# Substitutions in a nanobody modelled against a Bacteroidales adenine-specific DNA methyltransferase

The surface covered by the binder consisted of short helical stretches and the loops adjoining them, and was largely hydrophobic, with some polar side chains and accessible backbone groups. It belonged to a site-specific, adenine-specific DNA methyltransferase from Bacteroidales, possibly represented here by a single domain. The binder was a 118-residue nanobody (VHH).

Target sequence: MIQDPTKPLIAVFEKYRHKIEPYTLFERFMEYVIAGFDVTFSKLDRPFTLDESTACMELFSAWVTTMNEVLKTKEWYDILGDVYMSYLSGTMKKQWTGQFFTPKHICDFMAQITDPGENGGESIMDCCCGSGRMLLASHVLHPGNYCCAQDMDRICCLMTVCNFIIHGVRGEVVCGNSLDPTDYREGWKINETLNLIGIPSARAMTKEESFSYRSGMAMMKEIKVESDEVKIPATVIQQKKPQEPIQYSLFD

Starting nanobody: QVQLQESGGGLVQAGGSLRLSCAGSGRTSNIYRMAWFRQAPGKEREFVSSILLSGTGGVYRDSVKGRFTIARDNAANAVYLQMNSLKPEDTAVYYCAARDFFLGTTYWGQGTQVTVSS

A model of the two together, with the target as the first chain:
Amino acid sequence: MIQDPTKPLIAVFEKYRHKIEPYTLFERFMEYVIAGFDVTFSKLDRPFTLDESTACMELFSAWVTTMNEVLKTKEWYDILGDVYMSYLSGTMKKQWTGQFFTPKHICDFMAQITDPGENGGESIMDCCCGSGRMLLASHVLHPGNYCCAQDMDRICCLMTVCNFIIHGVRGEVVCGNSLDPTDYREGWKINETLNLIGIPSARAMTKEESFSYRSGMAMMKEIKVESDEVKIPATVIQQKKPQEPIQYSLFD
Amino acid sequence: QVQLQESGGGLVQAGGSLRLSCAGSGRTSNIYRMAWFRQAPGKEREFVSSILLSGTGGVYRDSVKGRFTIARDNAANAVYLQMNSLKPEDTAVYYCAARDFFLGTTYWGQGTQVTVSS
């Protein structure tokens, strides 16, 4: 019998669908997870209702329980991306974007062929991260690196933040158009102190704190007119040379 | 539903020390992390430090790291902030905060004034 690891989560969405629309609950769940790991008590735009908290705690229990089991045999797994693609996005995401998240074996292959072979302490960037699968695959090869994810779709950013939390990935996520370095809508730092205290964490990140933003702004100033014709693909794994040490402090 | 009361503020000369305490009461069973924030006149409230209720995992704002220590007082069901080597820029109202893991609610105390004279 094949175990479908998404079933425990989908069951909770079905249980609450008459109270909270599933797409809305999915977004609120990820915000609930991020708020729960927030070590700086970043301001919430709106509080959670009792119905939301009840559903989100059941989702959190199912999420953690399922991931603990799956990760005994898998090096990484994007359960949130699978729920999104298989349960939530059938009419909306496919019709809206025309894209699906990269299959796991392709992520693993791409991580291997883009690997620079150097040990940790480097920054790795994905400018159109989706649910973060490419960076999860890269993290398995080099767990000491700082992973920088960006996507203009906020739902994708939230999935990536949650995936970083549960997989122990240290890094940042930026919501914004990677082709416009000034487009910084929202950002998160993830697992900043994981190596020191062994506890996952998240927090809101300002653009001044963002490695992706600073690198993009610096790169924009250095691009010559003749080289402006090079287009960045929709998904790019980019390795930044480390001039910035791994940071274990929550603030600079 | 949760009440937080700060104490220990006051006037101190630069280089001096203060200990702030925060006592929680009410429905505290879902509180998993407590924090200190501060707000100087005309500025936004800013994070200073937080700690898990297990007493581990202290996190600090960089400008206070090495000078301030957050710890849990198990006997008093309280959290304290030991502030050493105080500077005039540490002058602010210091607020205790707690976050509820079930509702995600942040509870705030009334604040205690810390004034560091040069």
């Amino acid at each position: 019998m094949i175990q479908d690891p998404t079933k425990p989560l989908i069951a909770v969405f079905e249980k609450y669908r008459h109270k909270i629309e599933p797409y809305t609950l999915f977004e609120r769940f990820m915000e609930y997870v991020i708020a729960g790991f927030d070590v700086t008590f970043s301001k919430l735009d709106r509080p959670f209702t009792l119905d939301e908290s009840t559903a989100c705690m059941e989702l959190f229990s199912a999420w953690v329980t399922t991931m603990n089991e799956v990760l005994k045999t898998k090096e990484w797994y994007d359960i949130l991306g699978d729920v999104y693609m298989s349960y939530l996005s059938g009419t909306m995401k496919k019709q809206w974007t025309g894209q699906f998240f990269t299959p796991k074996h392709i992520c693993d292959f791409m991580a291997q062929i883009t690997d620079p072979g150097e040990n940790g302490g480097e920054s790795i960037m994905d400018c159109c991260c989706g649910s973060g699968r490419m960076l999860l695959a890269s993290h398995v090869l080099h767990p000491g690196n700082y992973c920088c994810a960006q996507d203009m779709d906020r739902i994708c950013c939230l999935m990536t933040v949650c995936n970083f939390i549960i997989h122990g990935v240290r890094g940042e996520v930026v919501c914004g158009n990677s082709l416009d370095p000034t487009d910084y809508r929202e950002g998160w730092k993830i697992n900043e102190t994981l190596n020191l205290i062994g506890i996952p964490s998240a927090r809101a990140m300002t653009k001044e704190e963002s490695f992706s933003y600073r690198s993009g702004m610096a790169m924009m100033k250095e691009i010559k007119v003749e080289s402006d014709e090079v287009k960045i693909p929709a998904t790019v794994i980019q390795q930044k040379k480390p001039q910035e040490p791994i940071q274990y402090s929550l603030f600079d | 539903q949760v009440q937080l009361q700060e104490s220990g503020g006051g006037l101190v000369q630069a280089g001096g020390s203060l200990r702030l305490s925060c006592a929680g009461s009410g429905r505290t069973s879902n509180i998993y992390r407590m924090a200190w924030f501060r707000q100087a006149p005309g500025k936004e409230r800013e994070f200073v430090s937080s700690i898990l209720l297990s007493g581990t995992g202290g996190v600090y704002r960089d400008s206070v790291k090495g000078r301030f220590t957050i710890a849990r007082d198990n006997a008093a069901n309280a959290v304290y902030l030991q502030m050493n080597s105080l500077k005039p820029e540490d002058t602010a109202v210091y607020y205790c905060a707690a976050r509820d893991f079930f509702l995600g609610t942040t509870y705030w105390g009334q604040g205690t004034q810390v004034t560091v004279s040069s």

All structures and outcomes were computed by comparing predicted interfaces, and none was measured. Residues are numbered sequentially along each chain, without an antibody numbering scheme.

In the starting model, F41 of the target lay against binder residues R33, A35, F37, A97, R99 and T106. CDR2 met target V39 and I199, while CDR3 reached the helix bearing target L50, S53 and M57. Each variant was built on, and compared with, the best design up to that point, called the incumbent.

## 1. R33F

Binder R33, in CDR1, packed on target V39 and F41. R33F was a large predicted loss for binding, and the starting design remained the incumbent. The variant could not be placed reliably on the target, so its contacts were unknown. Although both target residues are hydrophobic, a rigid ring may have fitted between them less well than the flexible arginine chain.

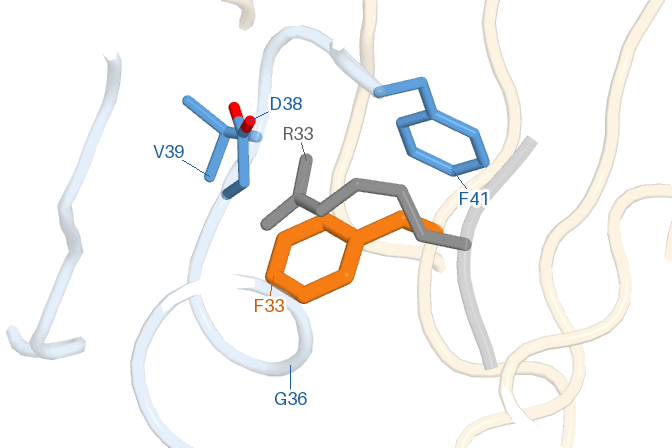
R33F is shown with target G36, D38, V39 and F41, with the old side chain gray, the new one orange and the target's residues blue. Dashes in these pictures mark polar contacts in a single prediction; the text follows the consensus of the predictions, so the two can differ.

## 2. F102Y

In CDR3, binder F102 packed on target L50, S53, T54 and M57, and its backbone hydrogen-bonded to target Y32 and S53. After F102Y, the predicted affinity was about the same, and the incumbent was kept. The tyrosine retained most of the packing and formed a hydrogen bond to target T54, but lost the backbone bond to target Y32. Elsewhere, binder D62 and K65 picked up target S249 and Y248, respectively. These gains and losses apparently balanced.

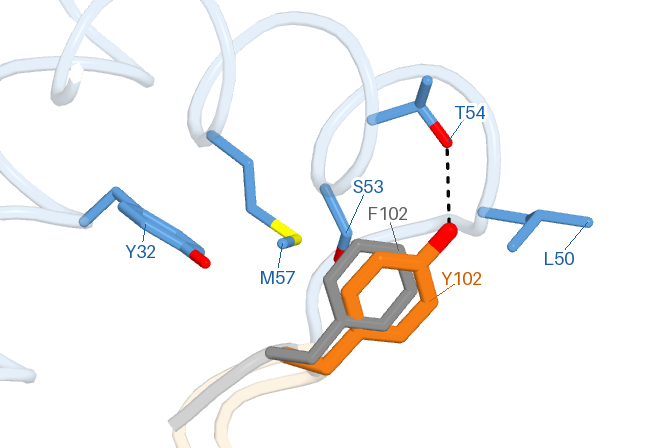
F102Y is shown with target Y32, L50, S53, T54 and M57.

## 3. F102P

This substitution put proline in place of the same phenylalanine, which lay along the target helix from L50 to M57. Relative to the incumbent, F102P was predicted to bind worse and was discarded. The proline kept only the backbone bond to target S53 and packing on M57. Neighbouring binder F101 lost its backbone bond to target Y32 and moved its packing from target M57 to Y32 and G36. Proline restricts backbone geometry and lacks an amide hydrogen, which may have distorted this part of CDR3.

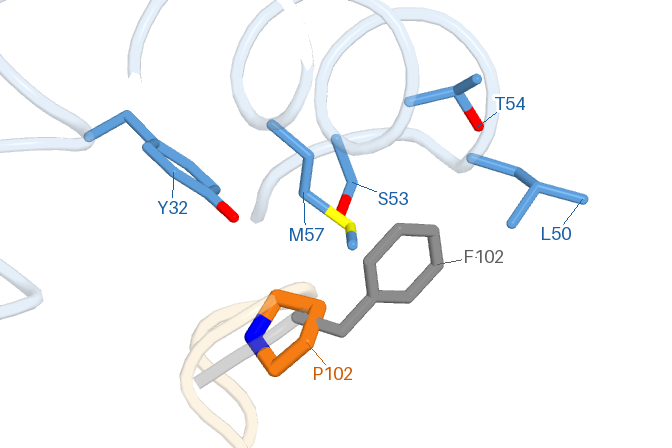
F102P is shown with target Y32, L50, S53, T54 and M57.

## 4. S50A

Binder S50, in CDR2, hydrogen-bonded to the backbone of target V39. For S50A, the computed verdict on binding was strongly unfavorable, and the substitution was dropped. No dependable binding mode emerged. Alanine differs from serine only in lacking the hydroxyl, which suggested that this hydrogen bond helped to anchor the nanobody.

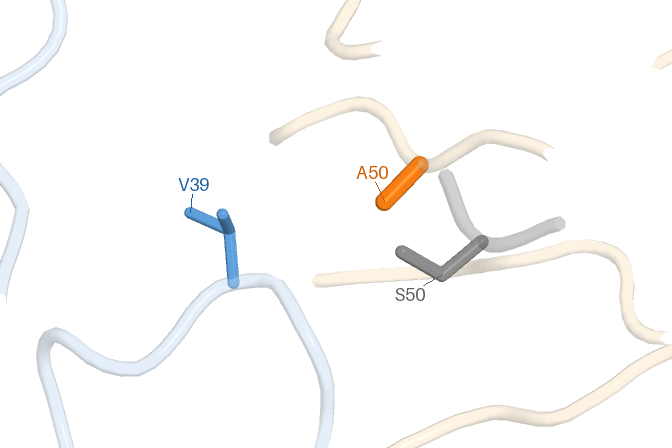
S50A is shown with target V39.

## 5. L103P

Binder L103, in CDR3, only grazed target F48, L50 and S53. L103P was a loss for predicted binding and was not retained. The proline was likewise barely in contact, but the nanobody shifted. Binder F101 gave up its backbone bond to target Y32 and its packing on M57, settling on target G36 and F37, while binder Y32 stopped packing on target G36. The cost probably came from a change in loop shape, since the leucine had little contact to lose.

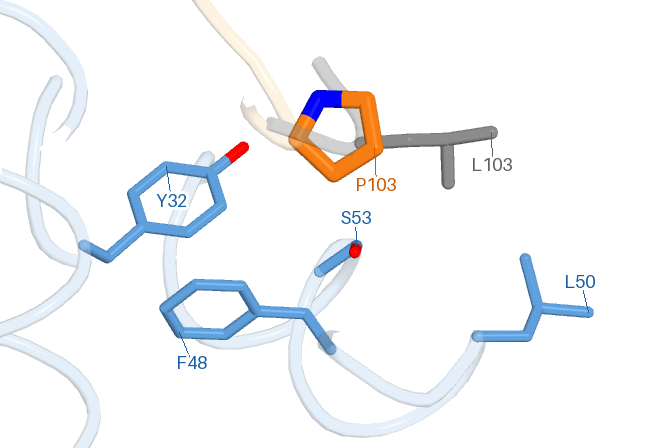
L103P is shown with target Y32, F48, L50 and S53.

## 6. R99Q

Binder R99, in CDR3, formed a salt bridge with target D38, hydrogen-bonded to the backbone of target F41 and S42, and packed on F41. After R99Q, the modelled affinity was much lower, and the incumbent stood. The arrangement of the complex became uncertain. Glutamine is shorter and uncharged, so it could not form the salt bridge and probably could not span the same backbone groups.

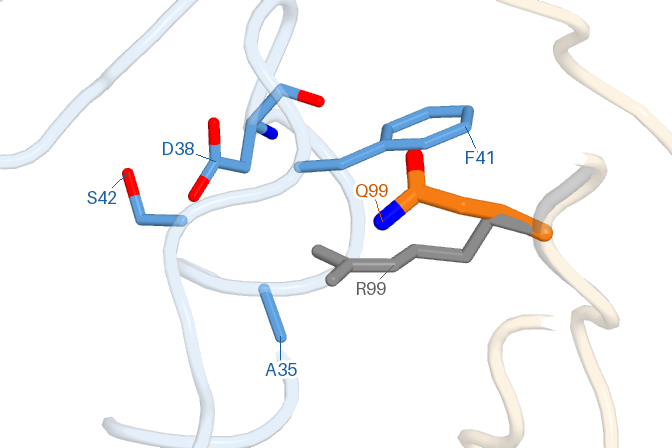
R99Q, laid onto the earlier design's pose, is shown with target A35, D38, F41 and S42.

## 7. G57M and L103P

Binder G57, in CDR2, lightly touched target I197, and binder L103 lay at the edge of target F48, L50 and S53. Relative to the incumbent, the variant with G57M and L103P was expected to bind far worse, and neither substitution was kept. It yielded no trustworthy placement. L103P alone had been less damaging, so the bulky methionine may have added to the penalty, although G57M was not examined by itself.

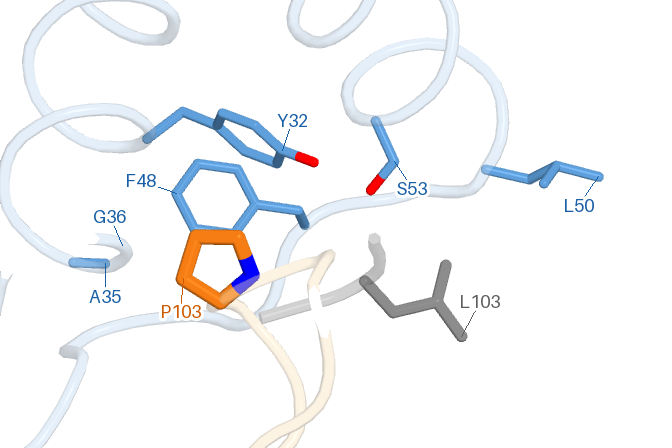
L103P, in the variant laid onto the earlier design's pose, is shown with target Y32, A35, G36, F48, L50 and S53.

## 8. S50Y

Tyrosine replaced binder S50, the hydrogen-bond partner of the target V39 backbone. For S50Y, the predicted verdict was strongly unfavorable, leaving the starting design in place. The complex could not be modelled with confidence. Tyrosine also has a hydroxyl, but carries it at the far end of a large ring, probably too far out to reproduce the serine's bond.

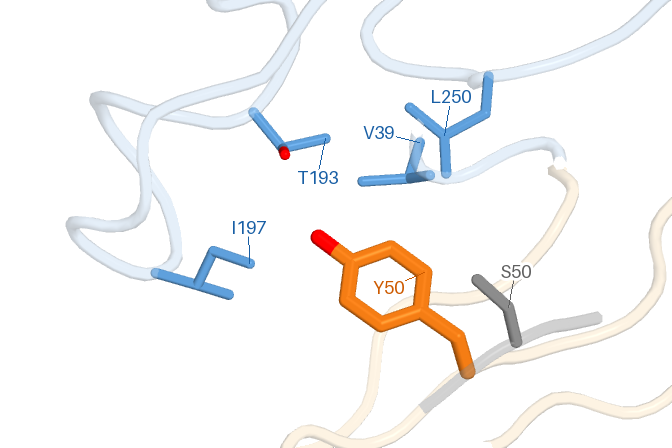
S50Y is shown with target V39, T193, I197 and L250.

## 9. F102S

Serine replaced binder F102, whose ring lay on target L50, S53, T54 and M57. F102S was a predicted gain for binding and became the incumbent. The serine kept only the backbone bond to target S53, and binder F101 lost its packing on target M57. However, the nanobody shifted, and binder L103 now packed on target Y32, A35 and F48. The aromatic ring was evidently dispensable. A small residue without proline's backbone constraint may have let the loop settle more favorably.

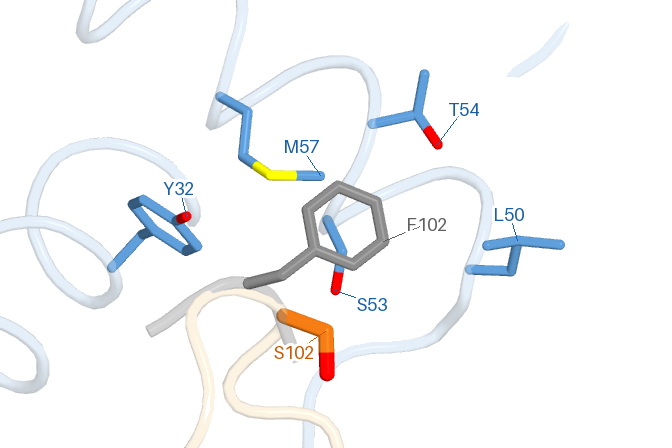
F102S is shown with target Y32, L50, S53, T54 and M57.

## 10. G104R

Binder G104, in CDR3, made only marginal contact with target P47 and F48. After G104R, the predicted affinity was higher, and the substitution was carried forward with F102S. The arginine hydrogen-bonded to the backbone of target Y32 and packed on target Y32, A35, G36 and F48. The nanobody shifted again, with binder L103 giving up its packing on much of that patch and binder S102 gaining a backbone bond to target Y32. Arginine probably suited the site because its long chain could cover nonpolar surface while its tip reached a backbone carbonyl.

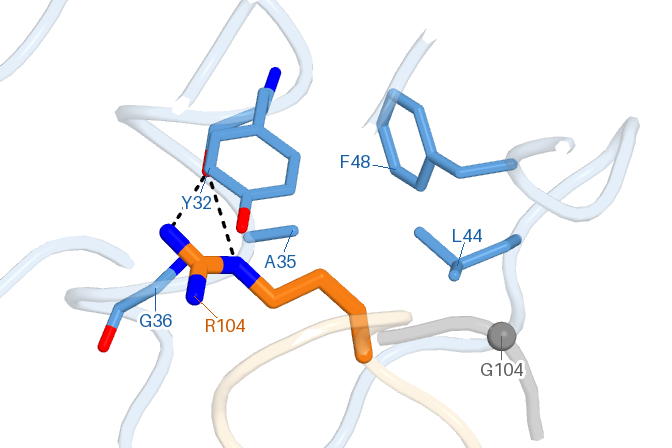
G104R is shown with target Y32, A35, G36, L44 and F48, with the old binder laid onto the new pose.

## 11. G57S and L103F

In the incumbent, binder G57 brushed target I197, and binder L103 sat loosely beside target F48, T49, L50 and S53. The variant with G57S and L103F was predicted to bind better, and both substitutions were adopted. Binder S57 packed on target I197, and F103 on target T49, L50 and S53. Binder R33 and R99 gained hydrogen bonds to the backbone of target G36 and A35, respectively, and binder V59 reached target T193. Both larger side chains plausibly filled gaps, but their contributions could not be separated.

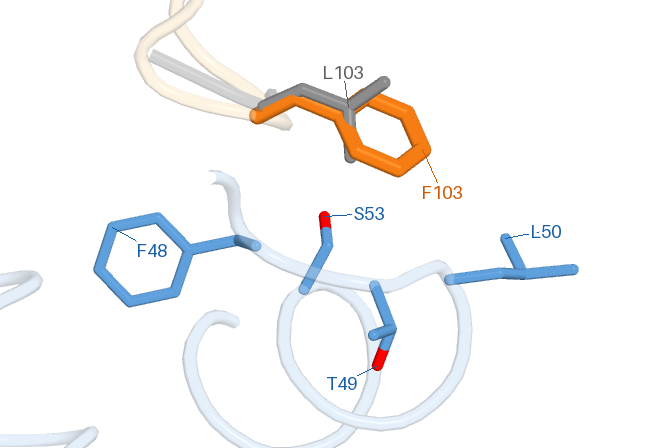
L103F is shown with target F48, T49, L50 and S53.

## 12. S50N

Binder S50 still hydrogen-bonded to the backbone of target V39 in the new incumbent. For S50N, the computed verdict was about neutral, and serine was retained. The asparagine preserved that bond and also packed on V39, while binder F37 gained contact with target T40. In exchange, binder R33 lost its bond to target G36 and its packing on V39, and binder V59 left target T193. A compact hydrogen-bond donor thus appeared to be what this position required.

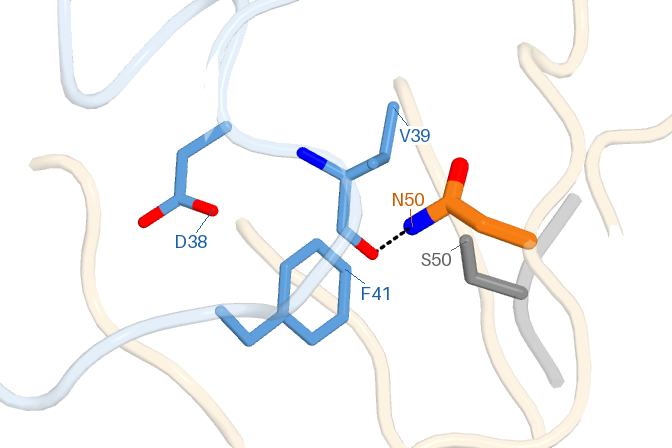
S50N is shown with target D38, V39 and F41.

## 13. A97I

Binder A97, at the base of CDR3, packed on target F41. A97I was a large loss for modelled binding and was rejected. The isoleucine still touched F41, but binder T106 no longer did, and binder V59 moved from target T193 to L250. These modest changes did not fully explain the size of the effect. The branched side chain may have crowded the pocket around F41.

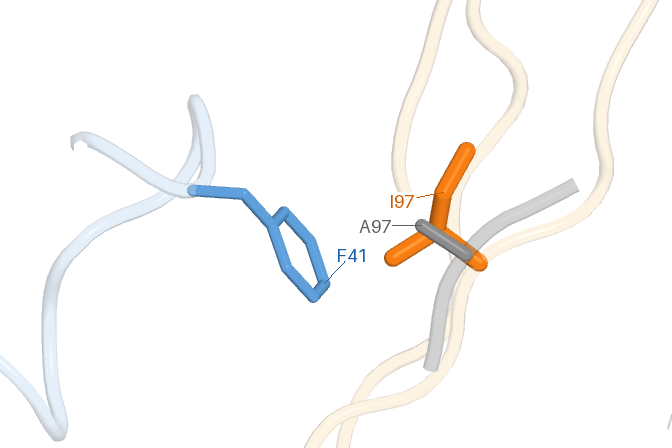
A97I is shown with target F41.

## 14. S50F

Phenylalanine replaced binder S50 and its hydroxyl, which bonded to the target V39 backbone. After S50F, the expected affinity was much lower, and the incumbent was unchanged. The ring packed on V39 but made no hydrogen bond. Binder R33 lost its contacts with target G36 and V39, and binder F47 lost target T40, although binder V59 gained target I197. Together with the alanine, tyrosine and asparagine variants, this suggested that added packing could not replace a well-placed polar group.

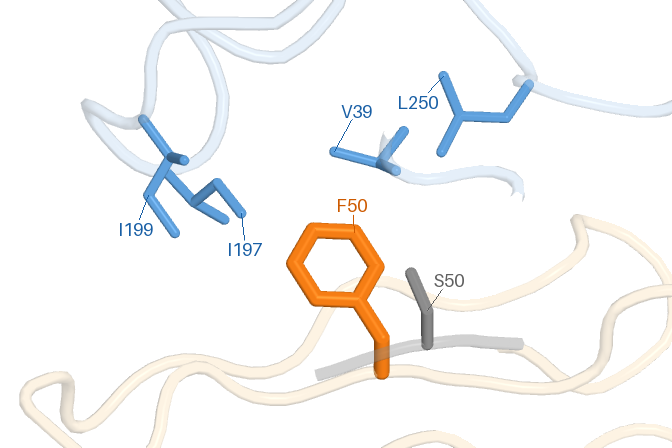
S50F is shown with target V39, I197, I199 and L250.

## The final design and what the target favors

The best design was variant 11, which carried G57S, F102S, L103F and G104R. It was predicted to bind far better than the starting nanobody, and its interface was modelled with confidence.

Final nanobody: QVQLQESGGGLVQAGGSLRLSCAGSGRTSNIYRMAWFRQAPGKEREFVSSILLSGTSGVYRDSVKGRFTIARDNAANAVYLQMNSLKPEDTAVYYCAARDFSFRTTYWGQGTQVTVSS

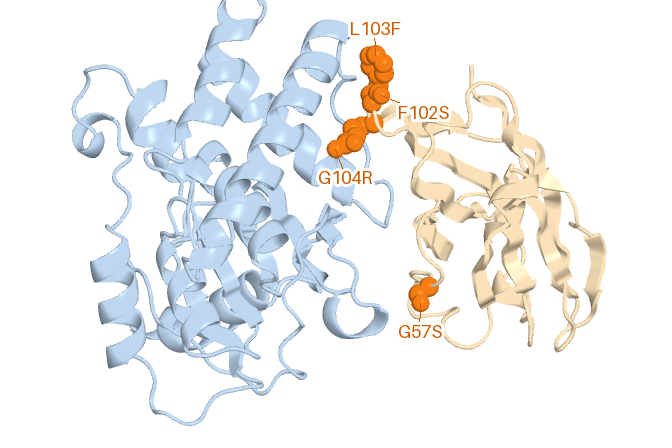
The whole final complex is shown with the target pale blue, the binder pale orange and the side chains that differ from the start as orange spheres.

The predictions favored preserving the core of the interface around target D38, V39 and F41. Binder R33, A35, F37, A97, R99 and T106 surrounded F41, with arginine preferred at 33 and 99 and a small side chain at 97. Binder position 50 called for a compact donor, serine or asparagine, to bond to the V39 backbone. Much of the polar recognition involved the target's backbone, including the bonds from binder Y32 to target A35 and G36.

The predicted gains came around this core. They favored a small serine at binder position 102 and an arginine at 104 lying across target Y32, A35, G36 and F48. Serine at 57, against target I197, and phenylalanine at 103, against target T49, L50 and S53, were supported only as a pair.

The models argued against proline at binder positions 102 and 103, alanine or an aromatic ring at 50, phenylalanine at 33, glutamine at 99 and isoleucine at 97. Even beside hydrophobic target residues, they favored a close fit and well-placed hydrogen bonds over added bulk in the core.